The site on this nucleoside diphosphate kinase, from Candidatus Nanohaloarchaea, poses a mixed chemical problem: aromatic and aliphatic side chains lie among many carboxylates and several basic groups, and a binder must cover the former while accommodating the charges. Ours is a helical minibinder of 86 residues.

Target sequence: MSEHVNKTFVAIKPDAVKRGLTGQIISTIEDKGMKIMGLRMVQATDQMLEKHYEEHVDKPFYSELEEYMKDGPIVAVAVEGVHAVENMRKIIGDTDASEAHPATIRGRFAHMSMEHADDADSFYRNIIHASATEDEAEKELGIWFSEDQLYEYQNTFQQEVR

Starting binder sequence: SFAGLPPEERKRRRREAQQDMSKHLGDLIRSYQEAEFTDKKLTKEQILEKHYRKLKKLAEAQRKKYGDLVSEDEFFIQFDKLISMQ

Co-folded model of the target and the binder:
Amino acid sequence: MSEHVNKTFVAIKPDAVKRGLTGQIISTIEDKGMKIMGLRMVQATDQMLEKHYEEHVDKPFYSELEEYMKDGPIVAVAVEGVHAVENMRKIIGDTDASEAHPATIRGRFAHMSMEHADDADSFYRNIIHASATEDEAEKELGIWFSEDQLYEYQNTFQQEVR
Amino acid sequence: SFAGLPPEERKRRRREAQQDMSKHLGDLIRSYQEAEFTDKKLTKEQILEKHYRKLKKLAEAQRKKYGDLVSEDEFFIQFDKLISMQ
């Protein structure tokens, strides 16, 4: 395996799942030449979210964040590719969708802003998550997948995109 | 001062302040996320502390511009929220 090939975690959040965006998001990931190593629909538990958001559990907004992530199922995606952590961050776009490039997942499918959510007294929703670093990707993959839910295989085009 | 403004003008200036905050926070979040990925010499905690210092300076500058229409706590809460939403 090349030293530049890595794995990352992607979560299609409940707002995106409810909107029926799952297929288009998965298609975007595969269009980029990334390999899907795991794919499961899961209802987040308190334990999973406390591990995923452990740096934020003490924040005043945590209960709203937890409520958001539990407001329907999540589609967990394990992704492998060249610089997958960095590339998936680029593909999903800015965290505030109103600032996201229109070609990114957030820019294509959302127009909500932090300003509007605050004015409407509602919690901001932003479609998708991707791990910020390789260390976070390893941790998050372990939270959302067990080893028997991850698969090693070769794409037929792997030599052409790597 | 901003305390003496008519209610409708205070409301307009508050909207301006919120728009400035969102833009500057967006820039700072991108800077933090890039540093978290690319800066191999610093720990995650050191990168975050560096950006909290930048955030405090941003909040102080915005308070000079908008007075009581903005608060420092608001900038920190919104920054932390955006970081959690990656």
């Amino acid at each position: 395996m090349s030293e530049h090939v890595n794995k990352t975690f992607v979560a299609i959040k409940p707002d995106a799942v409810k909107r029926g965006l799952t297929g288009q998001i998965i298609s975007t990931i595969e269009d980029k030449g990334m390999k899907i190593m795991g794919l499961r629909m899961v209802q987040a538990t308190d334990q999973m979210l406390e591990k995923h958001y452990e740096e934020h559990v003490d924040k005043p907004f945590y209960s709203e964040l937890e409520e958001y992530m539990k407001d329907g199922p999540i589609v967990a995606v394990a992704v492998e590719g060249v610089h997958a952590v960095e590339n998936m961050r680029k593909i999903i776009g800015d965290t505030d969708a109103s600032e996201a490039h229109p070609a990114t997942i957030r820019g294509r499918f959302a127009h909500m802003s932090m300003e509007h959510a605050d004015d409407a007294d509602s919690f901001y929703r932003n479609i998708i998550h991707a791990s910020a670093t390789e260390d976070e990707a390893e941790k998050e993959l372990g939270i959302w997948f067990s080893e028997d839910q991850l698969y090693e295989y070769q794409n037929t085009f792997q030599q052409e995109v790597r | 001062s901003f305390a003496g403004l008519p209610p409708e003008e205070r409301k307009r200036r508050r909207r301006e302040a919120q728009q400035d905050m969102s833009k500057h926070l967006g820039d700072l979040i991108r800077s933090y996320q890039e540093a978290e990925f690319t800066d191999k010499k610093l720990t995650k905690e050191q990168i975050l502390e560096k950006h909290y210092r930048k955030l405090k300076k941003l909040a102080e500058a915005q308070r000079k511009k908008y007075g009581d229409l903005v608060s420092e706590d608001e900038f920190f809460i919104q920054f932390d929220k955006l970081i959690s939403m990656q």

All structures and changes in binding described here are computed, and none has been checked by measurement.

In the starting model, the binder's helix 3 runs past target His56, Phe61 and Met114, and its C-terminal backbone hydrogen-bonds to target Lys13, Arg89, Arg106 and Asn126. Helix 1 faces a largely acidic surface. Each variant is compared with the parent sequence, the best design up to that point.

In the Ile83→Asn/Ser84→Gln variant, the binder's predicted hold on the target is weaker. In the parent's helix 3, Ile83 only grazes target His56, while Ser84 rests against target His56 and Phe61. The variant cannot be placed reliably, so crowding by glutamine is only a guess, and neither mutation can be blamed alone.

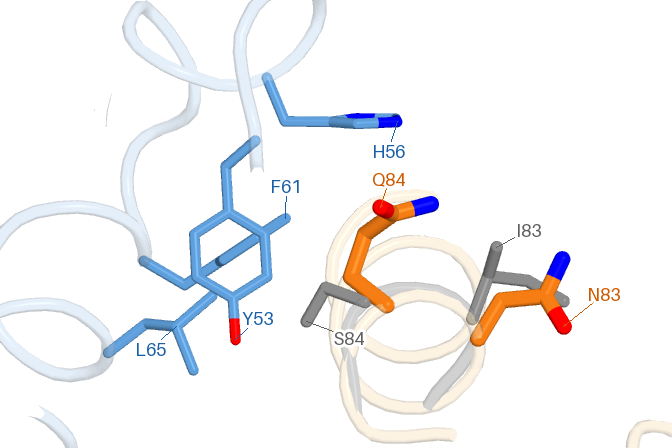
Ile83→Asn/Ser84→Gln with target Tyr53, His56, Phe61 and Leu65, showing old side chains in gray, new ones in orange and target residues in blue. Dashes in these pictures mark polar contacts in a single prediction; only those that persist from model to model count as bonds in the text.

The Asp80→Gln/Lys81→Trp variant is predicted to bind about as well as the parent sequence, which stays. On helix 3, glutamine keeps the packing against target Lys59 and Phe61 but loses the salt bridge to Lys59. Tryptophan leaves target Met114 and reaches Glu64, Leu65 and Tyr124, while binder Met85 loses contact with target Phe123 and Tyr124. Gains and losses may cancel.

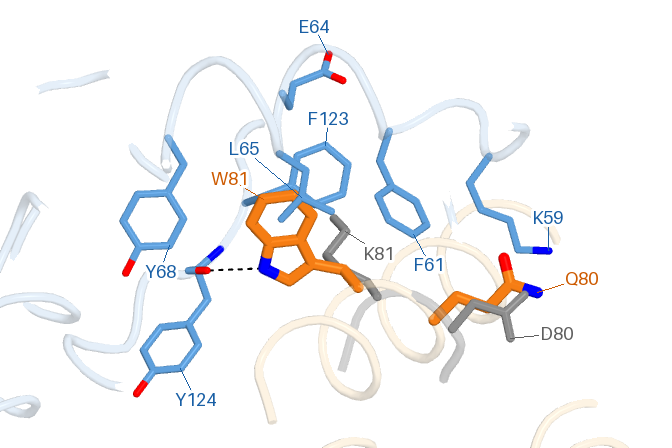
Asp80→Gln/Lys81→Trp with target Lys59, Phe61, Glu64, Leu65, Phe123 and Tyr124.

With Ser84→Tyr introduced, predicted affinity falls. No dependable model of this complex emerges, but a phenol ring may be too bulky for the place serine occupies against target His56 and Phe61.

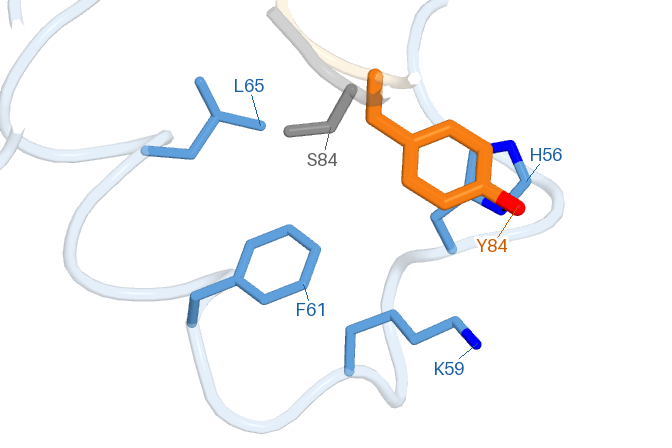
Ser84→Tyr with target His56, Lys59, Phe61 and Leu65.

In the Gln19→Arg/Ser22→Phe variant, the modelled hold is stronger. Both original helix 1 residues merely brush target Glu115. Arginine now forms a salt bridge with it, and phenylalanine lies across target Met114, Glu115 and Asp118, while binder Gln18 gains a hydrogen bond to Asp118. Charge pairing and nonpolar burial could each contribute, and both mutations are carried forward.

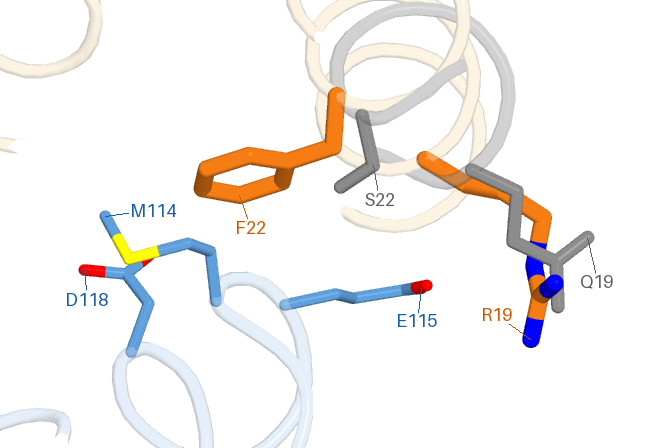
Gln19→Arg/Ser22→Phe with target Met114, Glu115 and Asp118.

The Tyr52→Asp variant is computed to be a weaker binder than the parent sequence. This helix 2 tyrosine makes only glancing contact with target Lys59, and aspartate makes no lasting contact. The interface does not explain the loss, though aspartate's poor helix propensity might.

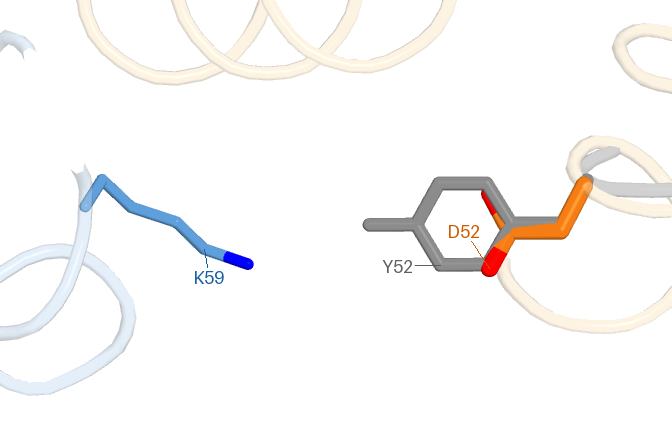
Tyr52→Asp with target Lys59.

With Ser84→Ala introduced, predicted affinity rises, and alanine is kept. It sits against target His56 and Phe61 just as serine does. The gain plausibly comes from removing a hydroxyl that is costly to desolvate beside aromatic rings, and from alanine's preference for helices.

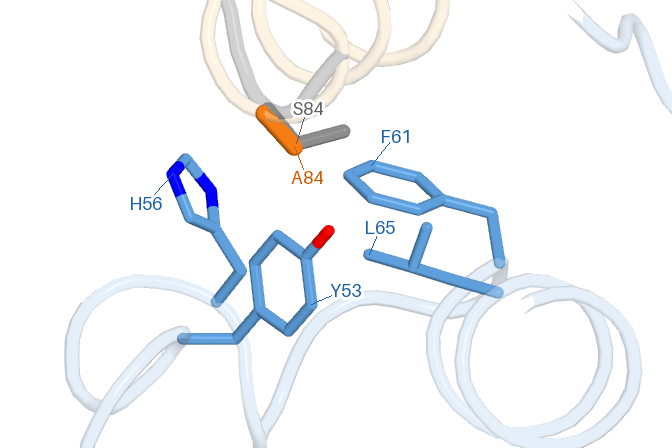
Ser84→Ala with target Tyr53, His56, Phe61 and Leu65.

In the Phe37→Leu variant, the computed hold is stronger, and leucine joins the parent sequence. Phenylalanine, on helix 1, lies against target Val85 and Glu86, whereas leucine just skims Val85 and Ala132. Lighter contact does not account for the gain, although the smaller side chain may be easier to accommodate.

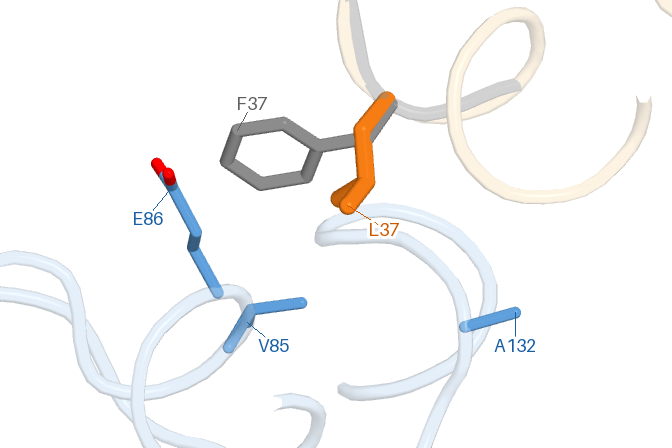
Phe37→Leu with target Val85, Glu86 and Ala132.

The Gln86→Met variant is expected to bind more weakly than the parent sequence. This terminal residue keeps its backbone hydrogen bonds to target Arg89 and Arg106 but no longer packs against Arg89. Hydrogen bonds from binder Gln78 to target Asp118, and from the binder's Met85 backbone to target Lys13, also disappear. A polar amide probably suits these charged surroundings better than a thioether.

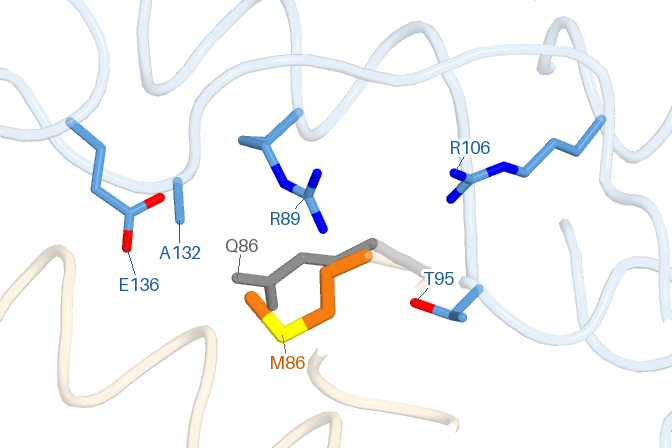
Gln86→Met with target Arg89, Thr95, Arg106, Ala132 and Glu136.

With Arg15→Lys/Glu74→Arg introduced, predicted affinity holds about steady, and neither mutation is kept. Lysine on helix 1 pairs with target Asp119, and arginine on helix 3 turns a like-charge approach to target Asp118 into a salt bridge. However, binder Gln78 loses its hydrogen bond to that aspartate. Exposed ion pairs often do little more than repay their desolvation cost, which may apply here.

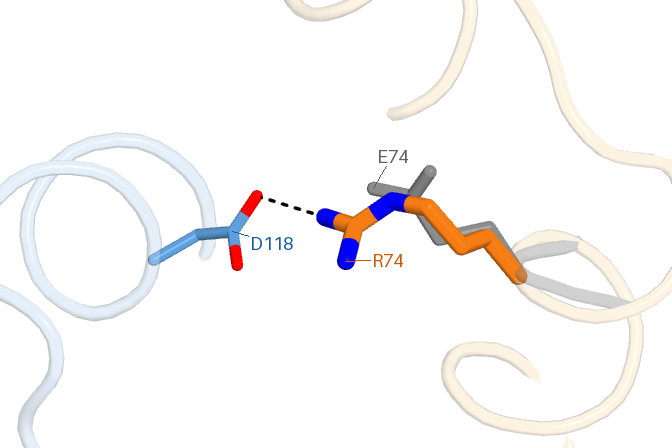
Glu74→Arg with target Asp118.

In the Ala84→Trp variant, the predicted hold is far weaker. The indole still meets target His56 and Phe61, but binder Arg30, Ile77 and Asp80 lose interactions with target Glu99, Pro60 and Lys59, respectively. Despite new backbone hydrogen bonds at binder Gln86, such scattered losses suggest that the large ring levers the binder out of position.

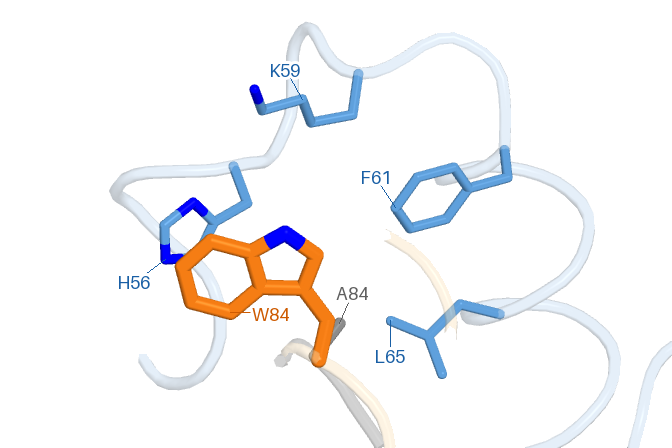
Ala84→Trp with target His56, Lys59, Phe61 and Leu65.

The Gln18→Lys/Glu36→Leu variant is modelled as a stronger binder than the parent sequence, and both helix 1 mutations are retained. Lysine replaces a hydrogen bond to target Asp118 with a salt bridge and packing. Leucine touches target Thr133 as glutamate does, but removes a carboxylate that lies near target Glu136 in the starting model. Either change could improve the electrostatic match.

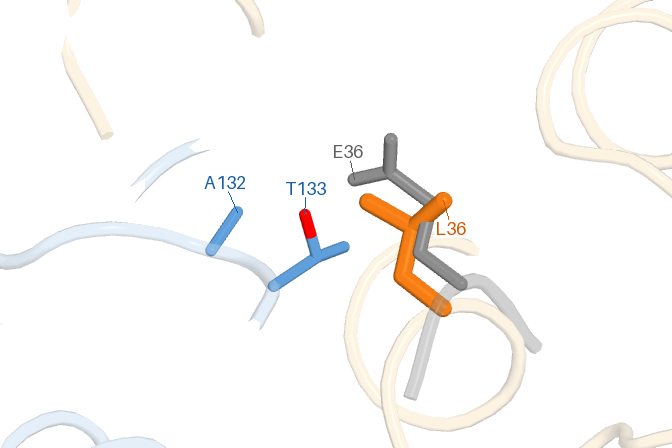
Glu36→Leu with target Ala132 and Thr133.

With Gln62→Asn introduced, computed affinity is essentially unchanged, and glutamine stays. Neither amide makes persistent contact with the target from this helix 2 position.

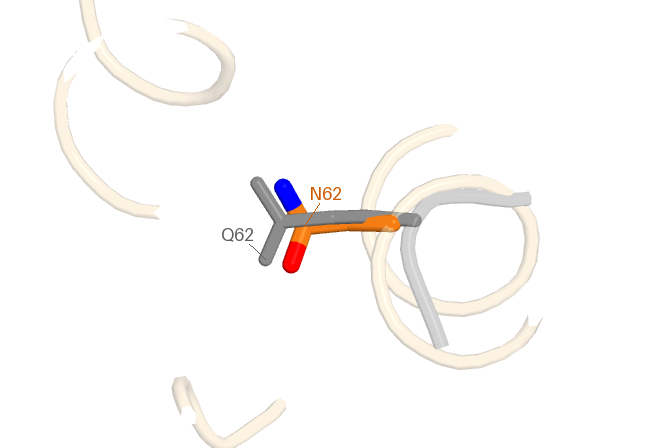
Gln62→Asn, with no target residue near enough to be drawn.

In the His24→Lys/Ala84→Leu variant, the modelled hold is weaker. Position 24, on helix 1, stays clear of the target with either residue. Leucine adds contacts with target Tyr53 and Leu65, but binder Ile77 shifts from target Pro60 to Phe61, and binder Lys81 and Ile83 lose their packing against target Phe123 and His56, respectively. Displacement of helix 3 seems likely, though the lysine may contribute.

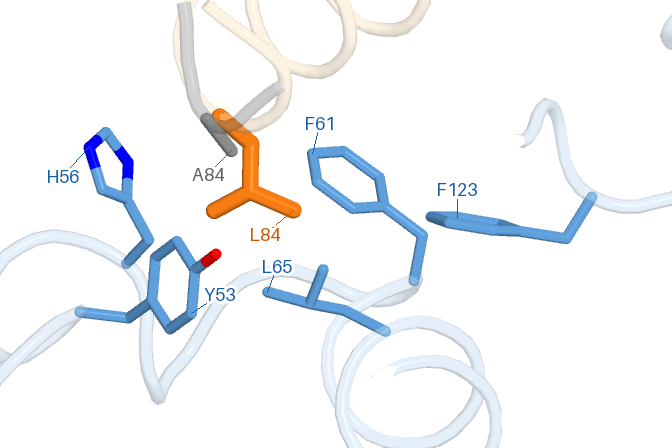
Ala84→Leu with target Tyr53, His56, Phe61, Leu65 and Phe123.

The Asp80→Lys variant is much like the parent sequence in predicted binding and is not adopted. Packing against target Lys59 and Phe61 survives, while the salt bridge to Lys59 goes. Since even charge reversal is tolerated, that bridge appears to contribute little.

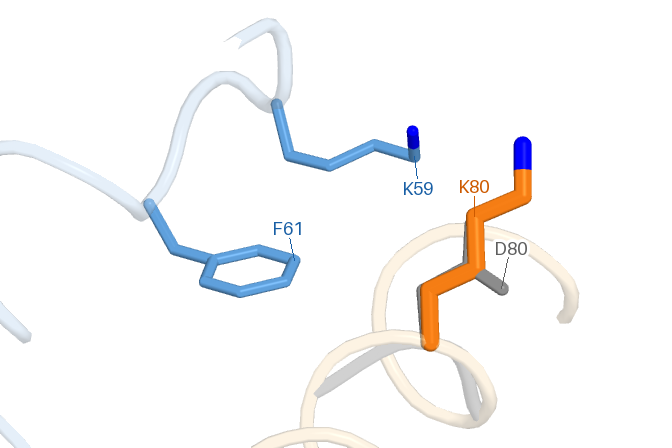
Asp80→Lys with target Lys59 and Phe61.

With Arg19→Ile/Ala84→Met introduced, predicted affinity falls. Isoleucine still touches target Glu115 but cannot form arginine's salt bridge. Methionine extends to target Tyr53 and Leu65, and binder Ile77 again moves from target Pro60 to Phe61. The lost charge, the added bulk or both could be responsible.

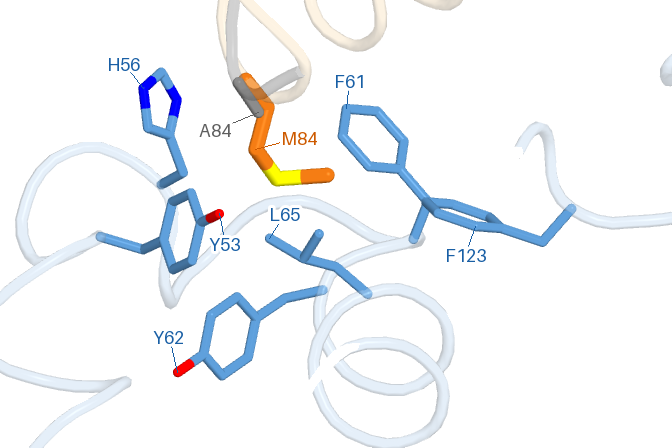
Ala84→Met with target Tyr53, His56, Phe61 and Leu65.

In the Gln78→Asn/Ala84→Leu variant, the computed hold is weaker. The shorter amide on helix 3 trades its hydrogen bond to target Asp118 for contact with Met114. Leucine again reaches target Tyr53 and Leu65, as binder Ile77 and Lys81 release target Pro60 and Phe123. A new salt bridge from binder Lys18 to target Asp119 does not compensate. The recurring shift points to crowding at position 84, although leucine is never tested alone.

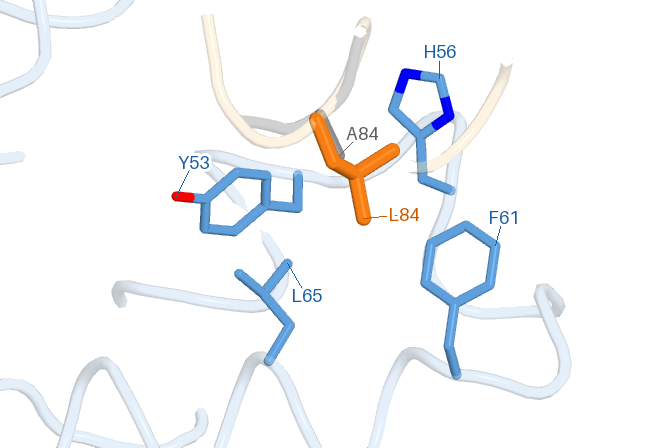
Ala84→Leu with target Tyr53, His56, Phe61 and Leu65.

The best design therefore carries Gln18→Lys/Gln19→Arg/Ser22→Phe/Glu36→Leu/Phe37→Leu/Ser84→Ala and is predicted to bind far better than the starting sequence.

Final binder sequence: SFAGLPPEERKRRRREAKRDMFKHLGDLIRSYQEALLTDKKLTKEQILEKHYRKLKKLAEAQRKKYGDLVSEDEFFIQFDKLIAMQ

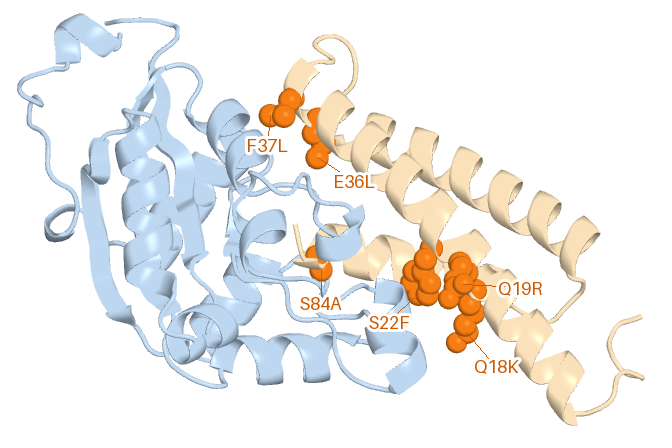
The final complex, with the target in pale blue, the binder in pale orange and the side chains that differ from the start as orange spheres.

Against this target, the predictions favor a closely seated helix 3, with binder positions 80, 81 and 84 around target Phe61. Position 84 does best with a small, nonpolar alanine, and every variant with something larger than serine there fares worse, even when it adds contacts. At the C-terminus, the binder's Met85 lies among target Tyr68, Phe123 and Tyr124, the backbone engages target Lys13, Arg89 and Arg106, and glutamine is preferred to methionine at position 86.

On helix 1, the predictions favor positive side chains at 18 and 19 facing target Asp118 and Glu115, an aromatic ring at 22 over target Met114, and leucines at 36 and 37, though only position 37 is tested alone. Extra salt bridges bring no automatic gain, and the charge at binder position 80 seems unimportant. The changes to avoid are aspartate in place of binder Tyr52, methionine at the terminus and, above all, bulk at position 84.